# Designing a minibinder against the penicillinase repressor

How does a small protein grip a surface that is both greasy and charged? This site on the bacterial penicillinase repressor mixes aliphatic and aromatic side chains with threonines, lysines and arginines. A binder has to bury the nonpolar atoms without stranding polar groups away from water.

Target: MPKRLDRQLTDLELELMQLVWRLGECTIRDVYEALPQGRDLAYTTVATMIKILEQKGAVTCQKKDRAITVKPRIERSQYESASLRHLNERVFQGDATTMVTRLLDESELTVEELKSLRKLLDERLRS

Starting binder, 65 residues: GKKYTMRDFFEAFKNGDDELFEKIFRELFGISDDVSDDEVDDLFDDFIFENDELFKEFREEAFDQ

The predicted pose of the binder on its target:
Amino acid sequence: MPKRLDRQLTDLELELMQLVWRLGECTIRDVYEALPQGRDLAYTTVATMIKILEQKGAVTCQKKDRAITVKPRIERSQYESASLRHLNERVFQGDATTMVTRLLDESELTVEELKSLRKLLDERLRS
Amino acid sequence: GKKYTMRDFFEAFKNGDDELFEKIFRELFGISDDVSDDEVDDLFDDFIFENDELFKEFREEAFDQ
């Protein structure tokens, strides 16, 4: 049995996982109907991808009444943290300062967002 | 009689031919034309979630390539 690896979700799998995190406990039909306007995915593709997410351990699925109920098994923040750790180790060789610097250089953060980040850093320095 | 095989089923899905895929699904599983598209979706959910070995083959042929 393969081990579950959160950071190995494909782009399509992650796109659907984003919907599951937003919706919380939902049905496959709910996920399908939450697709952005103009997203061209068949219902059967969505259902298949939800099953793949279950096999990867990202969601749990249970048949309730006549529908398949889906809910996240992993938290969004846990997936985000694991992905950042993987990127830091594999690309930035453990240099988190460089990784953060590159993110800031490549981001279009507003002044308000920058002020929020400064506040977080100040709080961490006091803790 | 059936005109399609399981291989045709996998190929239609892999190729993104949604119309053919649904036609093949209906024919392979004996689903009448009178069954609504929503009910076919429910039946497809049952196929996907109730048969782990068949889904494993489906996934390997349709997605992991």

All structures and binding effects here are computational predictions that experiments would still have to confirm. Each design mutates the incumbent, the best binder up to that point, and is compared with it.

## 1. Positions 7, 37 and 45

The binder changes R to E at position 7, D to N at position 37 and D to A at position 45. The predicted result is a tie with the incumbent, which stays.

Positions 7 and 37 make no lasting contact. In helix 3, binder D45 hydrogen-bonds to target Y43 and rests against I68, whereas alanine only grazes that pocket. Binder D41 also loses its salt bridge to target R29. The tie suggests that these polar links are dispensable or offset by other changes.

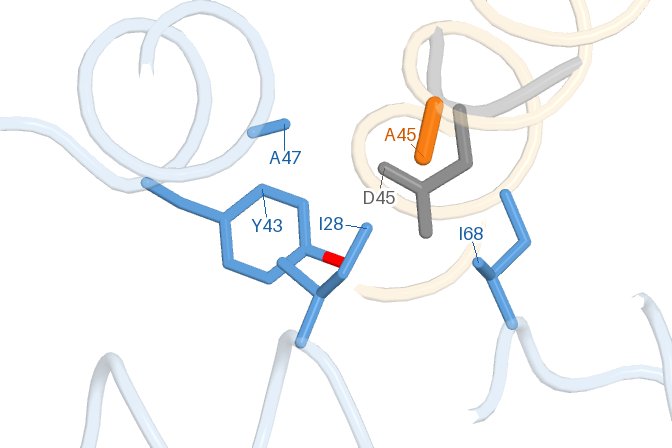
D to A at position 45 near target I28, Y43, A47 and I68, with the old side chain gray, the new one orange and the target blue. In every panel, a dashed line is a polar contact in that particular model; the text counts only contacts that most of the models share.

## 2. Positions 18, 50 and 58

With D to N at position 18, E to Q at position 50 and F to L at position 58, the complex is likely looser than the incumbent's.

Binder N18 keeps the contact with target A42. Neutral Q50 gives up a salt bridge to target K63, and the smaller L58 no longer reaches target T48. The lost charge pair is a plausible cause, but no mutation is isolated.

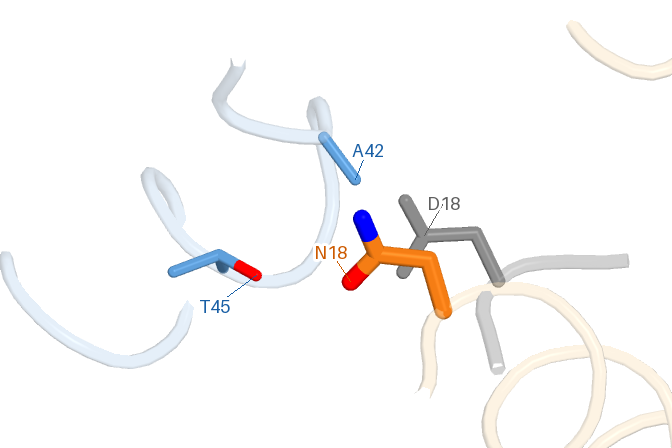
D to N at position 18, with target A42 and T45.

## 3. Position 41

Against the incumbent, D to N at position 41 likely ties on binding and is not kept.

The amide still lies against target Y43 but cannot form the aspartate's salt bridge to target R29. That bridge seems worth little, perhaps because water solvates both charges almost as well as they satisfy each other.

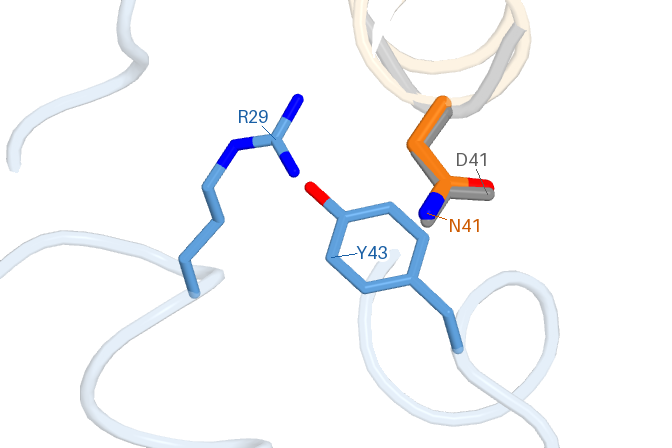
D to N at position 41, with target R29 and Y43.

## 4. Position 16

G to Q at position 16 is predicted to bring no change from the incumbent, which remains.

Neither residue in this binder loop holds a contact with the target, so the added amide has no evident partner.

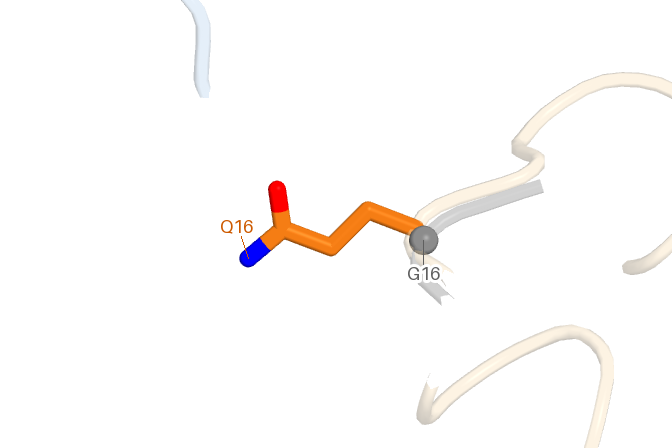
G to Q at position 16, with no target residue near enough to draw.

## 5. Positions 16, 42 and 64

Together, G to Q at position 16, D to N at position 42 and D to N at position 64 are expected to raise affinity. This design becomes the incumbent.

Binder N42 settles against target R66, which the aspartate only brushed, and binder E39 and D46 gain salt bridges to that arginine. Binder Q16 skims target D40, L41 and T45, while N64 stays clear. Removing an acid from a crowded acidic patch may let its neighbors pair with R66. Since Q16 alone was neutral, the asparagines or the combination probably matter.

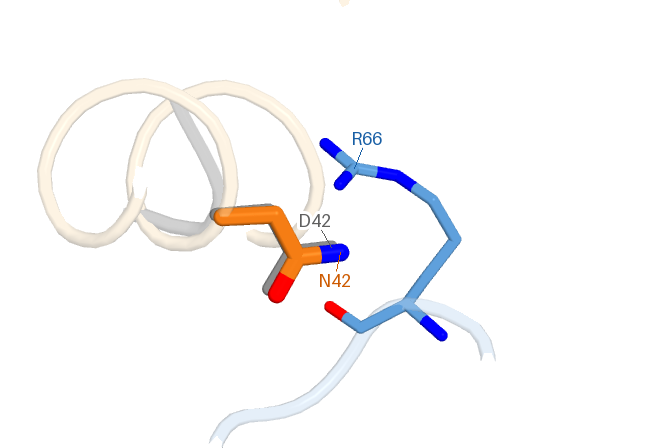
D to N at position 42, with target R66.

## 6. Positions 41, 46 and 62

If the binder takes on D to N at position 41, D to T at position 46 and A to L at position 62, its engagement will likely be impaired.

Binder D46 bridges target K63 and R66, but the uncharged threonine only just reaches K63. N41 drops the bridge to target R29, and position 62 contacts nothing either way. Because N41 was tolerated earlier, position 46 is the leading suspect.

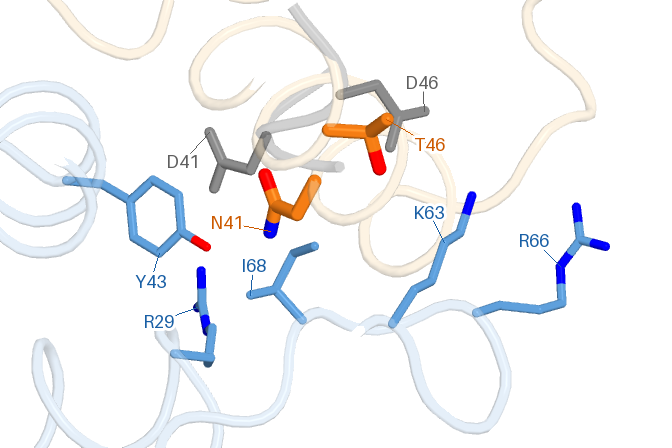
D to N at position 41 and D to T at position 46, with target R29, Y43, K63, R66 and I68.

## 7. Position 63

For F to Y at position 63, the prediction is weaker binding than the incumbent's.

In helix 4, binder F63 covers target T48, M49 and I52. Tyrosine lies against target L12 instead, and the binder's D46 and D52 lose salt bridges to target R66 and K51. A hydroxyl is costly to bury without a partner, which may explain the ring's move.

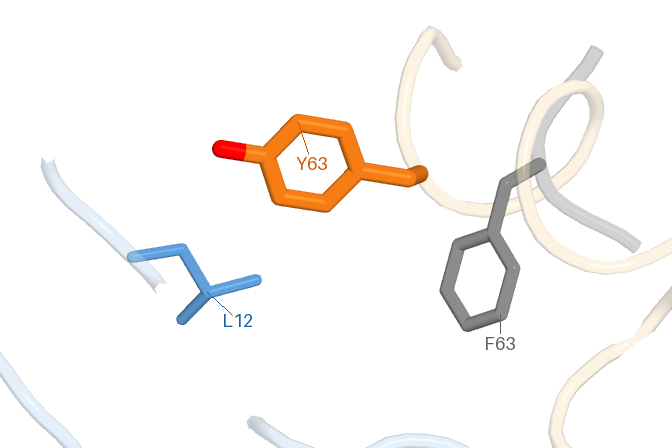
F to Y at position 63 near target L12, with the old binder overlaid on the new pose.

## 8. Positions 19, 46 and 62

A binder bearing E to D at position 19, D to T at position 46 and A to L at position 62 likely forms a looser complex than the incumbent.

Positions 19 and 62 stay away from the target. Binder T46 touches target K63, but the salt bridges to K63 and R66 are gone. This again points to position 46, though L62 accompanies it both times.

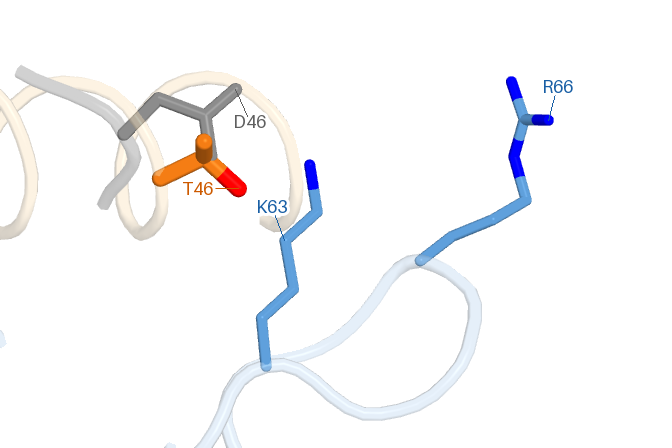
D to T at position 46, with target K63 and R66.

## 9. Position 49

Against the incumbent, F to R at position 49 likely loses on binding by a wide margin.

Binder F49, in helix 3, fills a largely nonpolar pocket lined by target I28, I50, C61, I68 and the stems of K51 and E54. Arginine abandons these contacts and ends up beside target K63, positive charge against positive charge. The whole pose shifts, suggesting that the ring anchors the binder.

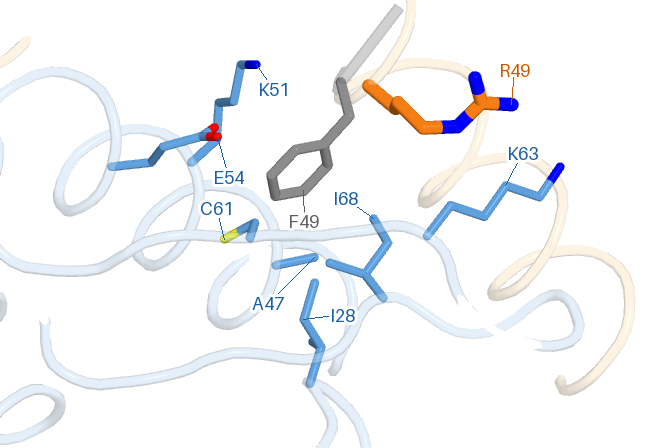
F to R at position 49, with target I28, A47, K51, E54, C61, K63 and I68.

## 10. Positions 41, 58 and 63

Combining D to N at position 41, F to L at position 58 and F to Y at position 63 is a predicted regression from the incumbent.

Binder N41 keeps target Y43 but loses R29, and L58 makes no contact. Binder Y63 now hydrogen-bonds to target T45, again leaving the patch around M49 and I52. The tyrosine was unfavorable alone and could account for this result.

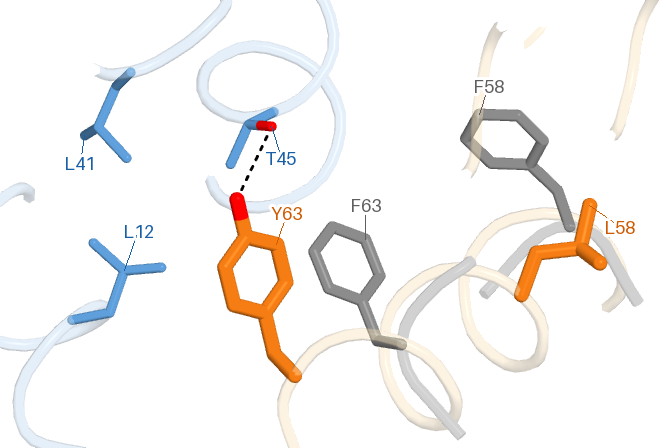
F to Y at position 63 and F to L at position 58 near target L12, L41 and T45, with the old binder overlaid on the new pose.

## 11. Positions 41, 44 and 45

D to N at position 41, F to I at position 44 and D to A at position 45 are expected to raise affinity, and this design takes over as incumbent.

Binder N41 trades the bridge to target R29 for a backbone hydrogen bond with Y43. Binder F44 lay against target T44 and A47, and D45 hydrogen-bonded to Y43; their smaller replacements touch only lightly. Meanwhile, binder Q16 and D18 gain hydrogen bonds to the backbone of target A42 and Y43. Less bulk and charge on helix 3 may let the binder seat differently, though no single mutation can take the credit.

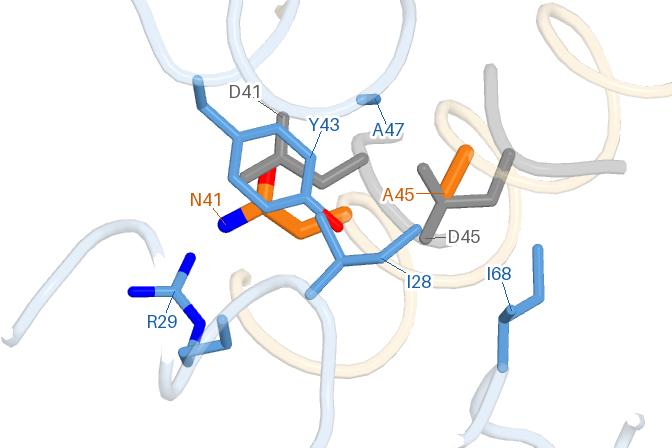
D to A at position 45 and D to N at position 41, with target I28, R29, Y43, A47 and I68.

## 12. Position 46

If the binder takes on D to T at position 46 alone, its hold on the target will likely weaken.

Threonine preserves the contact with target K63 but not the salt bridge. With the mutation now isolated, the charge looks like the useful feature, consistent with designs 6 and 8.

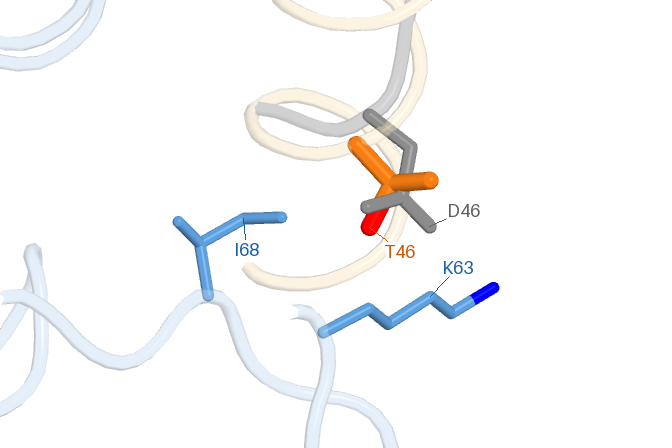
D to T at position 46, with target K63 and I68.

## 13. Positions 13, 18 and 52

With F to H at position 13, D to Q at position 18 and D to E at position 52, predicted binding falls below the incumbent's.

Binder H13 adds a hydrogen bond to target T44, and E52 adds a salt bridge to target K51. But the longer Q18 bonds to target Y32, giving up the aspartate's hold on A42 and the Y43 backbone. That loss, or a more polar ring at 13, may outweigh the new bonds.

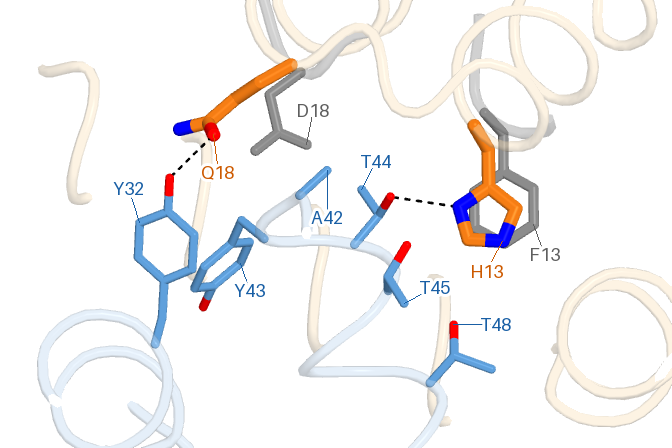
D to Q at position 18 and F to H at position 13, with target Y32, A42, Y43, T44, T45 and T48.

## 14. Positions 49, 52 and 59

The complex bearing F to M at position 49, D to E at position 52 and R to V at position 59 is likely far looser than the incumbent's.

The binder cannot be placed reliably, so its new contacts are unknown. The mutations remove the F49 ring from its pocket, lengthen D52 beside target K51 and Q55, and shorten R59, which lay across target T48, M49 and I52. Flexible methionine may be a poor substitute for the ring, but the other mutations could contribute.

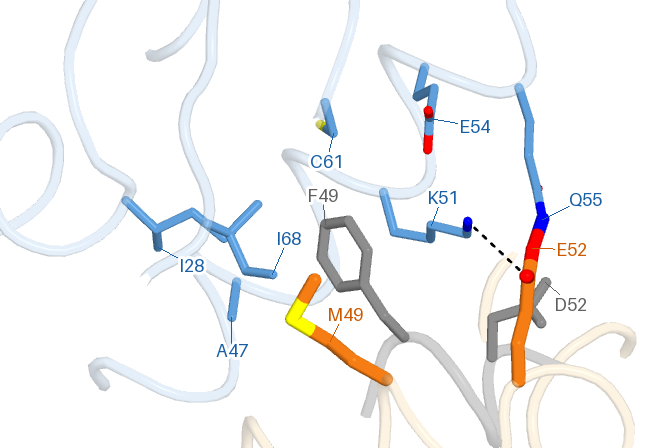
F to M at position 49 and D to E at position 52, with target I28, A47, K51, E54, Q55, C61 and I68.

## 15. Position 19

Against the incumbent, E to D at position 19 likely ties on binding, and it is dropped.

This helix 2 residue keeps its charge and engages the target in neither form, so little change is unsurprising.

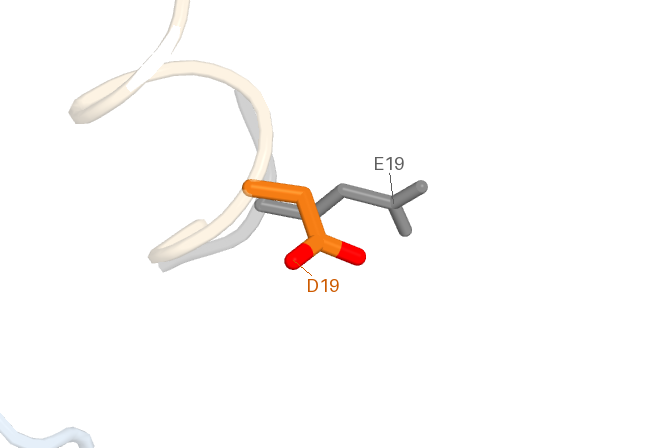
E to D at position 19, with no target residue near enough to draw.

## 16. Position 42

N to Y at position 42 is a predicted step down from the incumbent.

Binder N42 touches target R66 and A67 and hydrogen-bonds to the R66 backbone. Tyrosine extends the contact to target I68 but loses that bond. A compact, well-placed amide seems worth more here than extra surface.

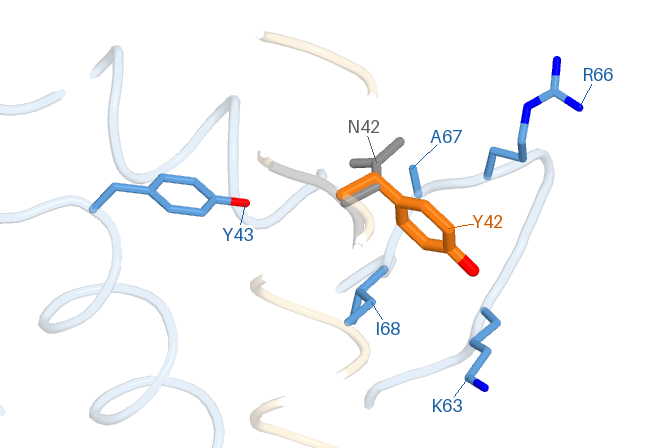
N to Y at position 42, with target Y43, K63, R66, A67 and I68.

## 17. Position 58

F to L at position 58 is expected to raise affinity, making this design the incumbent.

By now neither side chain at this helix 4 position holds a target contact, and binder R59 loses its contact with target T48. The contacts do not explain the gain. The same mutation appeared in designs 2 and 10, where other mutations or the earlier background may have hidden its value.

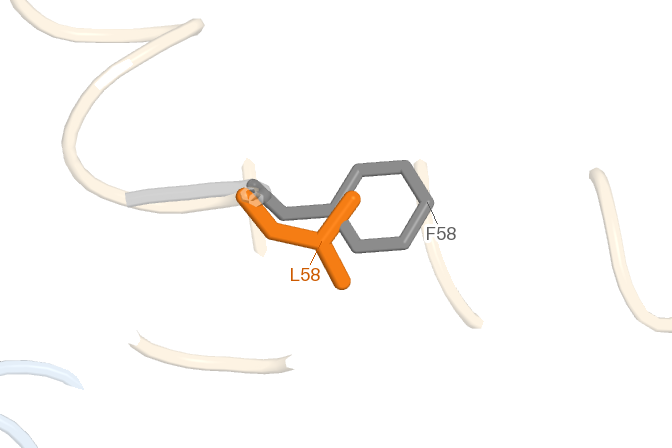
F to L at position 58, with no target residue near enough to draw.

## What this target wants

The best binder overall is design 17, which carries Q16, N41, N42, I44, A45, L58 and N64. It is predicted to bind far better than the start, with a confidently modelled interface.

Final binder: GKKYTMRDFFEAFKNQDDELFEKIFRELFGISDDVSDDEVNNLIADFIFENDELFKELREEAFNQ

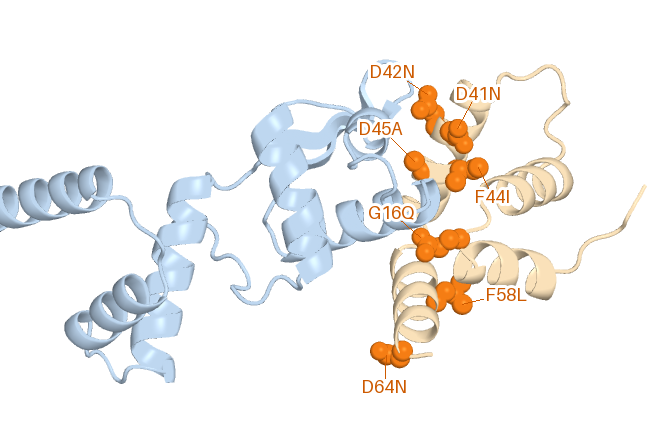
The final complex, with the target pale blue, the binder pale orange and the mutated side chains as orange spheres.

The predictions favor an aromatic anchor at binder position 49, in the pocket of target I28, I50, C61 and I68. They favor an acid at binder position 46 for target K63 and a compact amide at 42 for the backbone of target R66, whose charge pairs with binder E39.

Along target residues A42 to T45, the favored binder offers hydrogen bonds from Q16, D18 and N41, with nonpolar cover from F13, F21 and I48. The smaller I44 and A45 are favored as a set with N41, and the salt bridge to target R29 appears optional.

In binder helix 4, the predictions prefer leucine at 58 and phenylalanine at 63. F63 itself ends up against target L12, so the reason it beats tyrosine remains uncertain. They argue against arginine at binder position 49, threonine at 46 and tyrosine at 42 or 63, and, less conclusively, against replacing F13 or D18.